Binder variants against a DUF4160 domain-containing protein

The site on this bacterial DUF4160 domain-containing protein poses a problem of mixed chemistry. Flexible, charged side chains lie among nonpolar ones on a surface made of helix, strand and loop. Covering a nonpolar group is generally favorable, but covering a polar one strips away water whose hydrogen bonds need replacing, and a binder has to balance the two.

Target sequence: MPTVLRLLNWRFHFYSDEGMEPPHIHVDTGEGECKYWLAPIRLARSRNISPVELRRIEAAVFEHQDLFKEKWHEFFHH

The starting design, a minibinder of 69 residues: QRARPENYSFATFLAANGGPASLGEYSDPPREVERQVRRLEAKARRGTLSDDERFMLAYYREVRRLQAQ

Predicted complex (target, then binder):
């Protein structure tokens, strides 16, 4: 499960067996988790994350989207 | 590839104003969503709702609406 970025209490990562899905990023917040599609950026799902924190996570996904897309393609050889 | 500024999604708009663009595989249980709506509506009636809580209420109402579809 490669970690792409750590920011605040958030861990942005992939699962190694999801390379056949469209580009996306998982976020572990310690108490919760969410998944964002990257092309286009859209919330796929979330669990146990407050709306205020989720808003902040989404802003970080937009800010770092080039890194996440680059690392996705690098990791999955796409 | 699809990192252009016009890729700001409805999810970003709703996060600023009210909630997710779609429920998709959203997993918060409906009874937890309803509990949050009831809690925040009670605060709204008392006039004690903060700006963050106003956003939270709009968010949870939208999730509830999508879960009912």
């Amino acid at each position: 499960m490669p970690t792409v970025l750590r920011l605040l209490n958030w861990r942005f990562h992939f699962y190694s067996d999801e390379g056949m899905e469209p580009p996306h990023i998982h976020v572990d917040t310690g108490e919760g988790e969410c998944k964002y599609w990257l092309a286009p950026i859209r919330l796929a799902r979330s669990r146990n994350i407050s709306p205020v924190e989720l808003r902040r996570i989404e802003a970080a996904v937009f800010e770092h989207q080039d890194l996440f897309k680059e690392k996705w393609h690098e990791f999955f050889h796409h | 590839q699809r990192a252009r500024p016009e890729n700001y999604s409805f999810a970003t708009f709703l996060a600023a104003n009210g909630g997710p663009a779609s429920l998709g595989e959203y997993s918060d249980p409906p009874r937890e969503v309803e509990r949050q709506v009831r809690r925040l509506e009670a605060k709204a009636r008392r006039g004690t709702l903060s700006d963050d809580e106003r956003f939270m209420l709009a968010y949870y109402r939208e999730v509830r609406r999508l879960q009912a579809q």

All structures and binding effects described here are computed, not measured. Each design is made from the incumbent, the best design up to that point, and is compared with it. The starting design is the first incumbent, and it cannot be placed on the target with confidence.

1. Y59H replaces a tyrosine in the binder's fourth helix, whose partners on the target are unknown. If the binder takes on this mutation, its engagement with the target is predicted to be impaired. The variant has no reliable placement either. Histidine is smaller and more polar than tyrosine, so the position may prefer a larger, less polar ring.

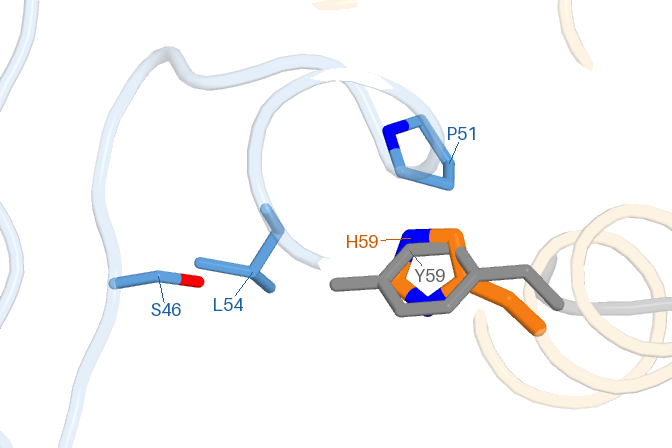
Y59H is shown with target Ser46, Pro51 and Leu54, with the old side chain in gray, the new one in orange and the target's residues in blue. These views use one predicted model apiece and draw its polar contacts as dashes; the text counts only contacts that most of the models share.

2. E6A trims a glutamate with no established contacts in the binder's opening loop. Of the incumbent and the variant, neither is predicted to be the better binder, and the mutation is not kept. The binding mode remains unresolved, but the negative charge appears dispensable in this background.

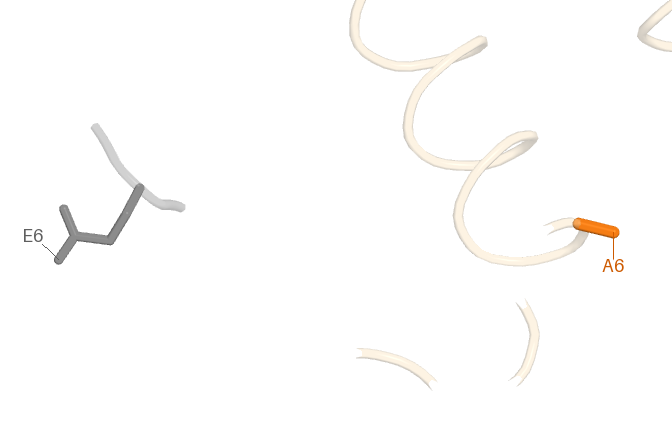
E6A is shown with the old binder laid onto the new pose and no target residue near enough to draw.

3. F55I exchanges an aromatic residue of the binder's fourth helix, its contacts undetermined, for a branched aliphatic one. Predicted binding deteriorates. No contacts can be assigned to Ile55. Since both residues are nonpolar, the loss suggests that the size or flat shape of the ring matters as well as its hydrophobicity.

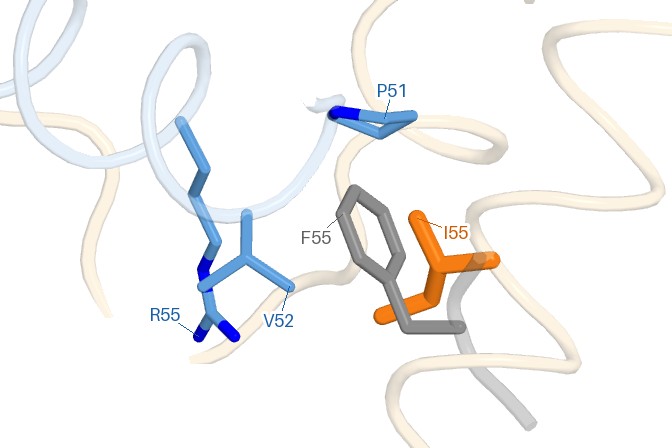
F55I is shown with target Pro51, Val52 and Arg55.

4. R2M removes a positive charge from the binder's opening loop, and A15V adds bulk to its first helix. Neither original residue has a known partner. The variant is expected to bind on par with the incumbent, which stays. Its position on the target is still uncertain, and the extra nonpolar surface brings no evident benefit.

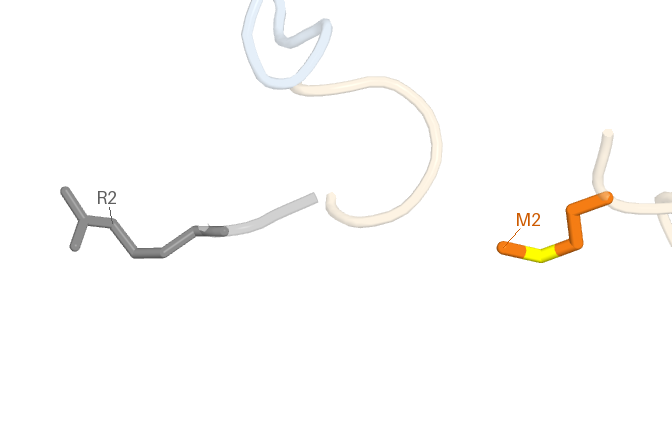
R2M is shown with the old binder overlaid on the new pose and no target residue within drawing range.

5. Q1I makes the binder's first residue nonpolar, while G24N gives a side chain to a glycine in its second helix. What the old residues touch is unknown. With both mutations, modelled engagement is preserved, and neither is adopted. No dependable pose emerges, so the result says only that the pair is tolerated.

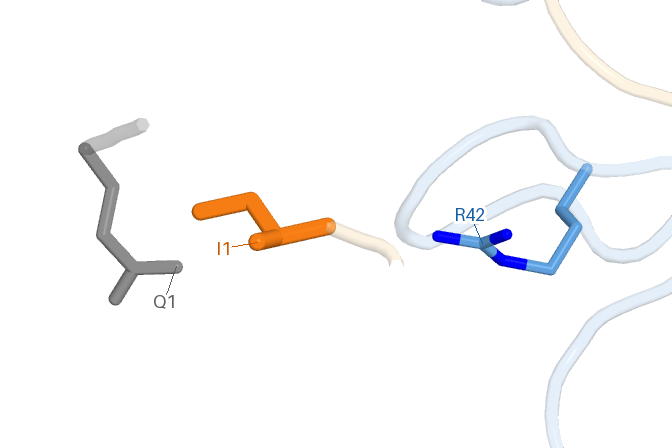
Q1I is shown with target Arg42, the old binder laid onto the new pose.

6. S22E adds a carboxylate to the binder's second helix, and D52I removes one from its fourth, both at positions with unresolved contacts. Between incumbent and variant, the prediction favors the incumbent. The variant offers no trustworthy contacts to explain this, and either mutation could be responsible.

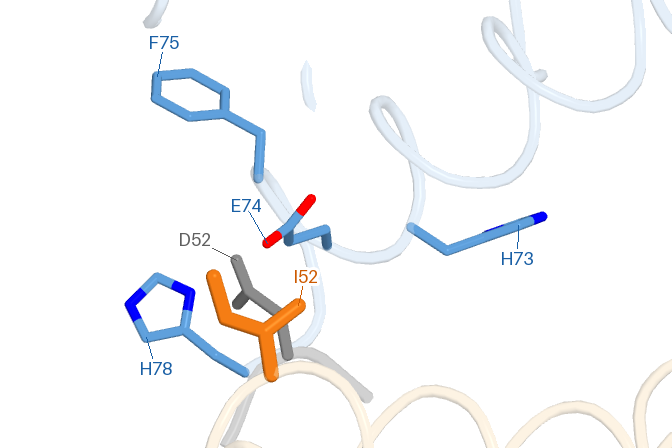
D52I is shown with target His73, Glu74, Phe75 and His78, the old binder laid onto the new pose.

7. D52N changes the same binder aspartate alone, turning it into an amide of nearly the same shape. Computed binding worsens. Although the variant cannot be placed reliably, the mutation chiefly removes a charge. Both replacements of Asp52 are thus consistent with a useful role for its carboxylate, which is plausible against a site rich in arginine.

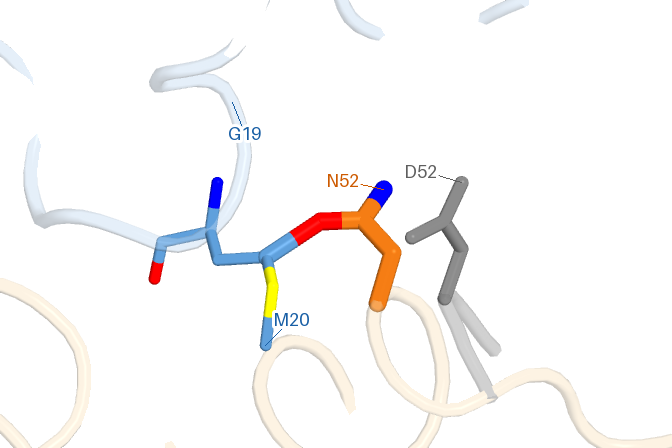
D52N is shown with target Gly19 and Met20, the old binder overlaid on the new pose.

8. E25R reverses the charge of a glutamate, with no assignable partner, in the loop after the binder's second helix. The variant is predicted to bind more loosely than the incumbent. Repulsion from the target's arginines is a possible cause, though the pose is too uncertain to confirm it.

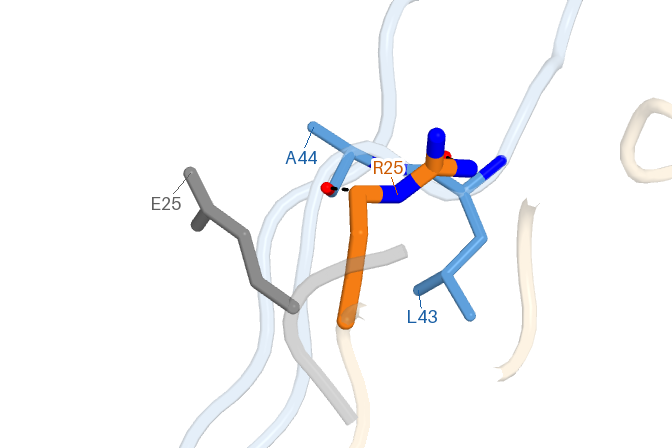
E25R is shown with target Leu43 and Ala44, the old binder laid onto the new pose.

9. A3M lengthens a side chain in the binder's opening loop, and F55P puts proline into its fourth helix. The old contacts are again undefined. Taking on this pair is expected to impair engagement, and the starting design remains the incumbent. The variant has no settled pose. Proline removes both the aromatic ring and a backbone hydrogen-bond donor of the helix, which makes it the likelier cause, but its effect is not isolated.

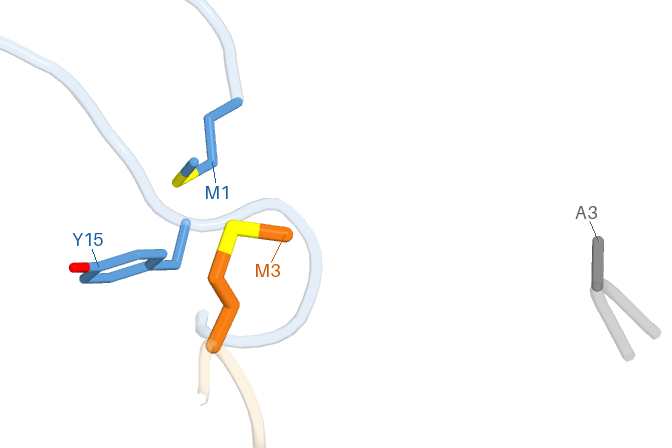
A3M is shown with target Met1 and Tyr15, the old binder overlaid on the new pose.

10. A3D places a charge in the binder's opening loop, and Y59F removes the hydroxyl from the ring at position 59 in its fourth helix. Neither old residue has known contacts. Of the two designs, the variant is the better predicted binder, and it becomes the incumbent with both mutations. The complex can now be modelled with confidence: binder Phe59 rests against target Pro51, while binder Asp3 makes no lasting contact. That points to Y59F, though it is not tested alone. A plain phenyl ring can cover proline without burying a polar group, which would also account for the poor result with histidine.

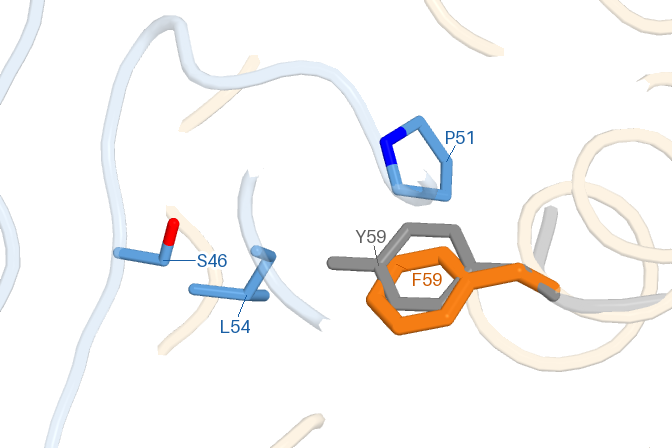
Y59F is shown with target Ser46, Pro51 and Leu54.

11. Y26N shortens a binder loop residue that lies against target Ser46 and hydrogen-bonds to the backbone of target Ile49. Predicted binding improves greatly, and the mutation is carried forward. Asn26 hydrogen-bonds to target Ser46, and the binder shifts its position. Binder Tyr8 now meets target Arg55 through both packing and a backbone hydrogen bond, and binder Asn17 bonds to the backbone of target Leu43. The bulky tyrosine may have been holding the binder away from a better fit, so part of the benefit probably arises away from the mutated residue.

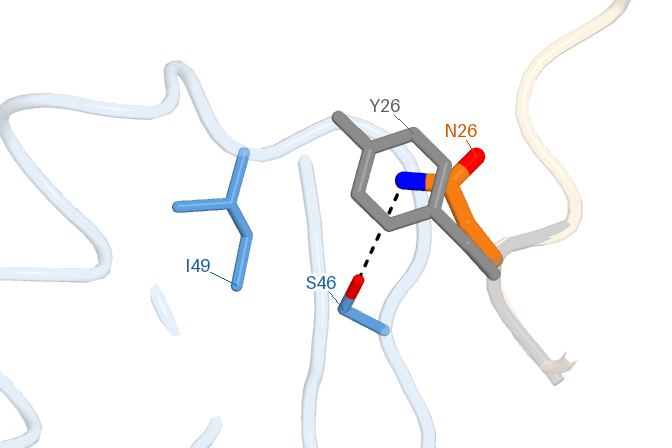
Y26N is shown with target Ser46 and Ile49.

12. D3A and E6A remove two carboxylates from the binder's opening loop. Asp3 has no stable partner, while the backbone of Glu6 hydrogen-bonds to target Arg55. If the binder takes on both, its engagement is predicted to be enhanced, and this design becomes the incumbent. The restored Ala3 grazes target Phe62, and Ala6 holds no persistent contact. Binder Gln1 settles against target Pro40 and Ile41 and hydrogen-bonds to the backbone of the latter. A less charged loop may lie more easily on these nonpolar residues. E6A alone is neutral in design 2, which hints that D3A matters more, but the backgrounds differ too much to be sure.

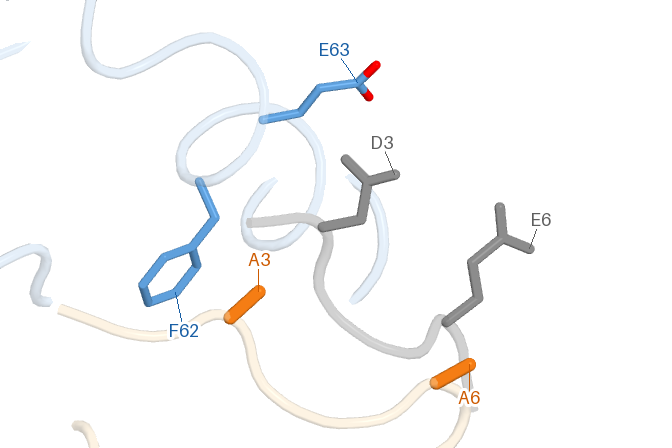
E6A and D3A are shown with target Phe62 and Glu63.

13. L23K puts a charge in the binder's second helix, where Leu23 just brushes target Leu43. F55T replaces the fourth-helix ring that lies against target Pro51 and Arg55. The incumbent is by far the better predicted binder, and the variant can no longer be placed reliably. Threonine is probably too small and polar to cover the proline and the arginine's side chain, in keeping with the earlier losses when Phe55 is replaced. The lysine may add a penalty of its own.

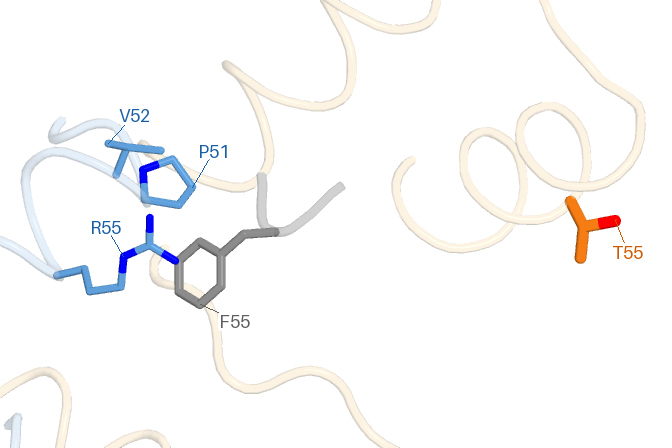
F55T is shown with target Pro51, Val52 and Arg55, the variant laid onto the earlier design's pose.

14. S22A removes a hydroxyl from the binder's second helix, at a residue with no consistent target contact. Computed binding improves, and the mutation is kept. Ala22 makes only glancing contact with target Leu43, which hardly explains the gain by itself. Alanine favors helices more than serine does, so it may also steady this part of the binder.

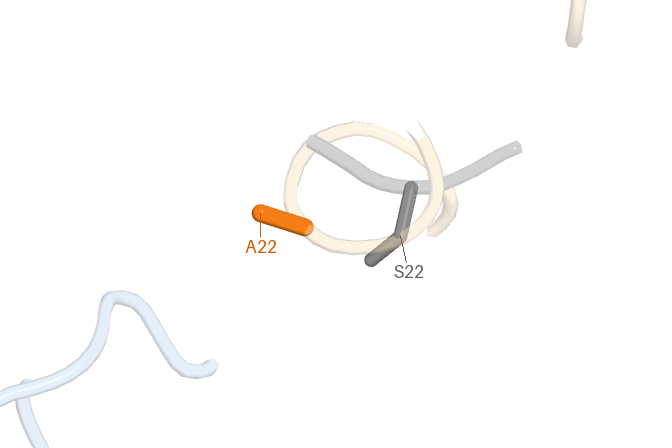
S22A is shown with no target residue near enough to draw.

15. A3S adds a hydroxyl to the binder loop residue that now sits against target Phe62, and F55I replaces the ring covering target Pro51 and Arg55. The variant is predicted to bind far more loosely than the incumbent and is set aside. It adopts a different pose, in which binder Ile55 meets target Pro22 and binder Ser3 has no regular partner. F55I is also unfavorable alone in design 3, so the ring probably helps hold the binder at this site, although A3S may share the blame.

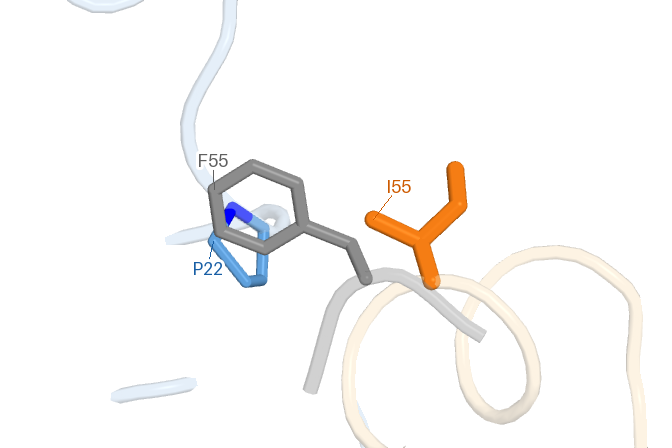
F55I is shown with target Pro22, the old binder laid onto the new pose.

16. E25Y replaces the binder loop glutamate that lies along target Arg45. F59M puts a flexible chain in place of the fourth-helix ring touching target Pro51 and Leu54. With these mutations, engagement is expected to be severely impaired, and the incumbent stands. No dependable pose remains. Losing a negative charge beside an arginine and losing a rigid ring over a nonpolar patch are both plausible causes, and this design cannot separate them.

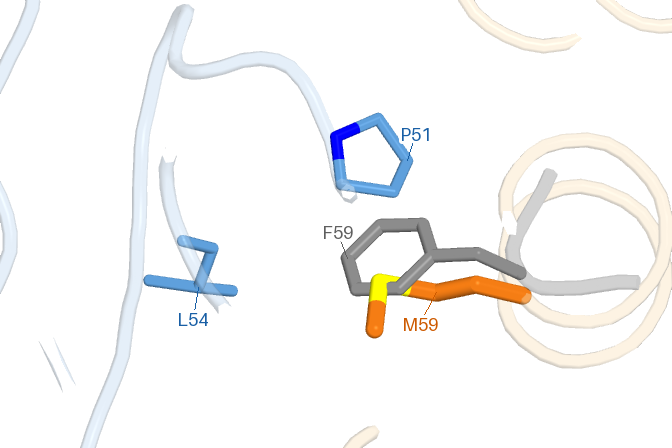
F59M is shown with target Pro51 and Leu54.

The best of the series is design 14, which differs from the start by E6A, S22A, Y26N and Y59F. It is predicted to bind far better than the starting design, and its interface is modelled with confidence.

Final sequence: QRARPANYSFATFLAANGGPAALGENSDPPREVERQVRRLEAKARRGTLSDDERFMLAFYREVRRLQAQ

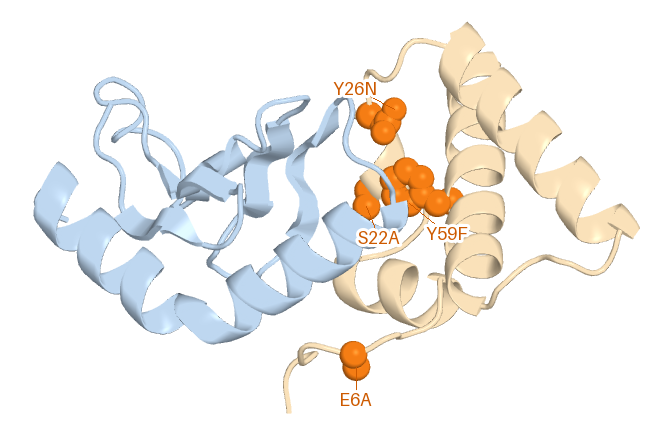
The whole final complex is shown with the target in pale blue, the binder in pale orange and the side chains that differ from the start as orange spheres.

The predictions favor a nonpolar helix face centered on target Pro51. Binder Phe55, Met56, Phe59 and Tyr60 all contact that proline, and the first three also reach target Arg55, Val52 and Leu54, respectively. Phenylalanine is the best residue tried at both 55 and 59, while 56 and 60 are untested. Acidic side chains are favored beside the arginines: binder Asp52 forms a salt bridge with target Arg55, and binder Glu25 lies against target Arg45.

Around this patch, the modelled interface relies on hydrogen bonds. A compact polar residue is favored at binder position 26, where asparagine bonds to target Ser46. Binder Ser27 pairs backbone to backbone with the same serine, and binder Asp28 bonds to the backbone of target Asn48. Binder Tyr8 and Asn17 both bond to target Glu58 and also engage target Arg55 and Leu43, respectively. Alanine appears to suit binder position 3, against target Phe62, and position 22, near target Leu43. The predictions argue against replacing either phenylalanine with a polar or nonaromatic residue, giving up the acids at 25 and 52, or placing a bulky tyrosine at 26.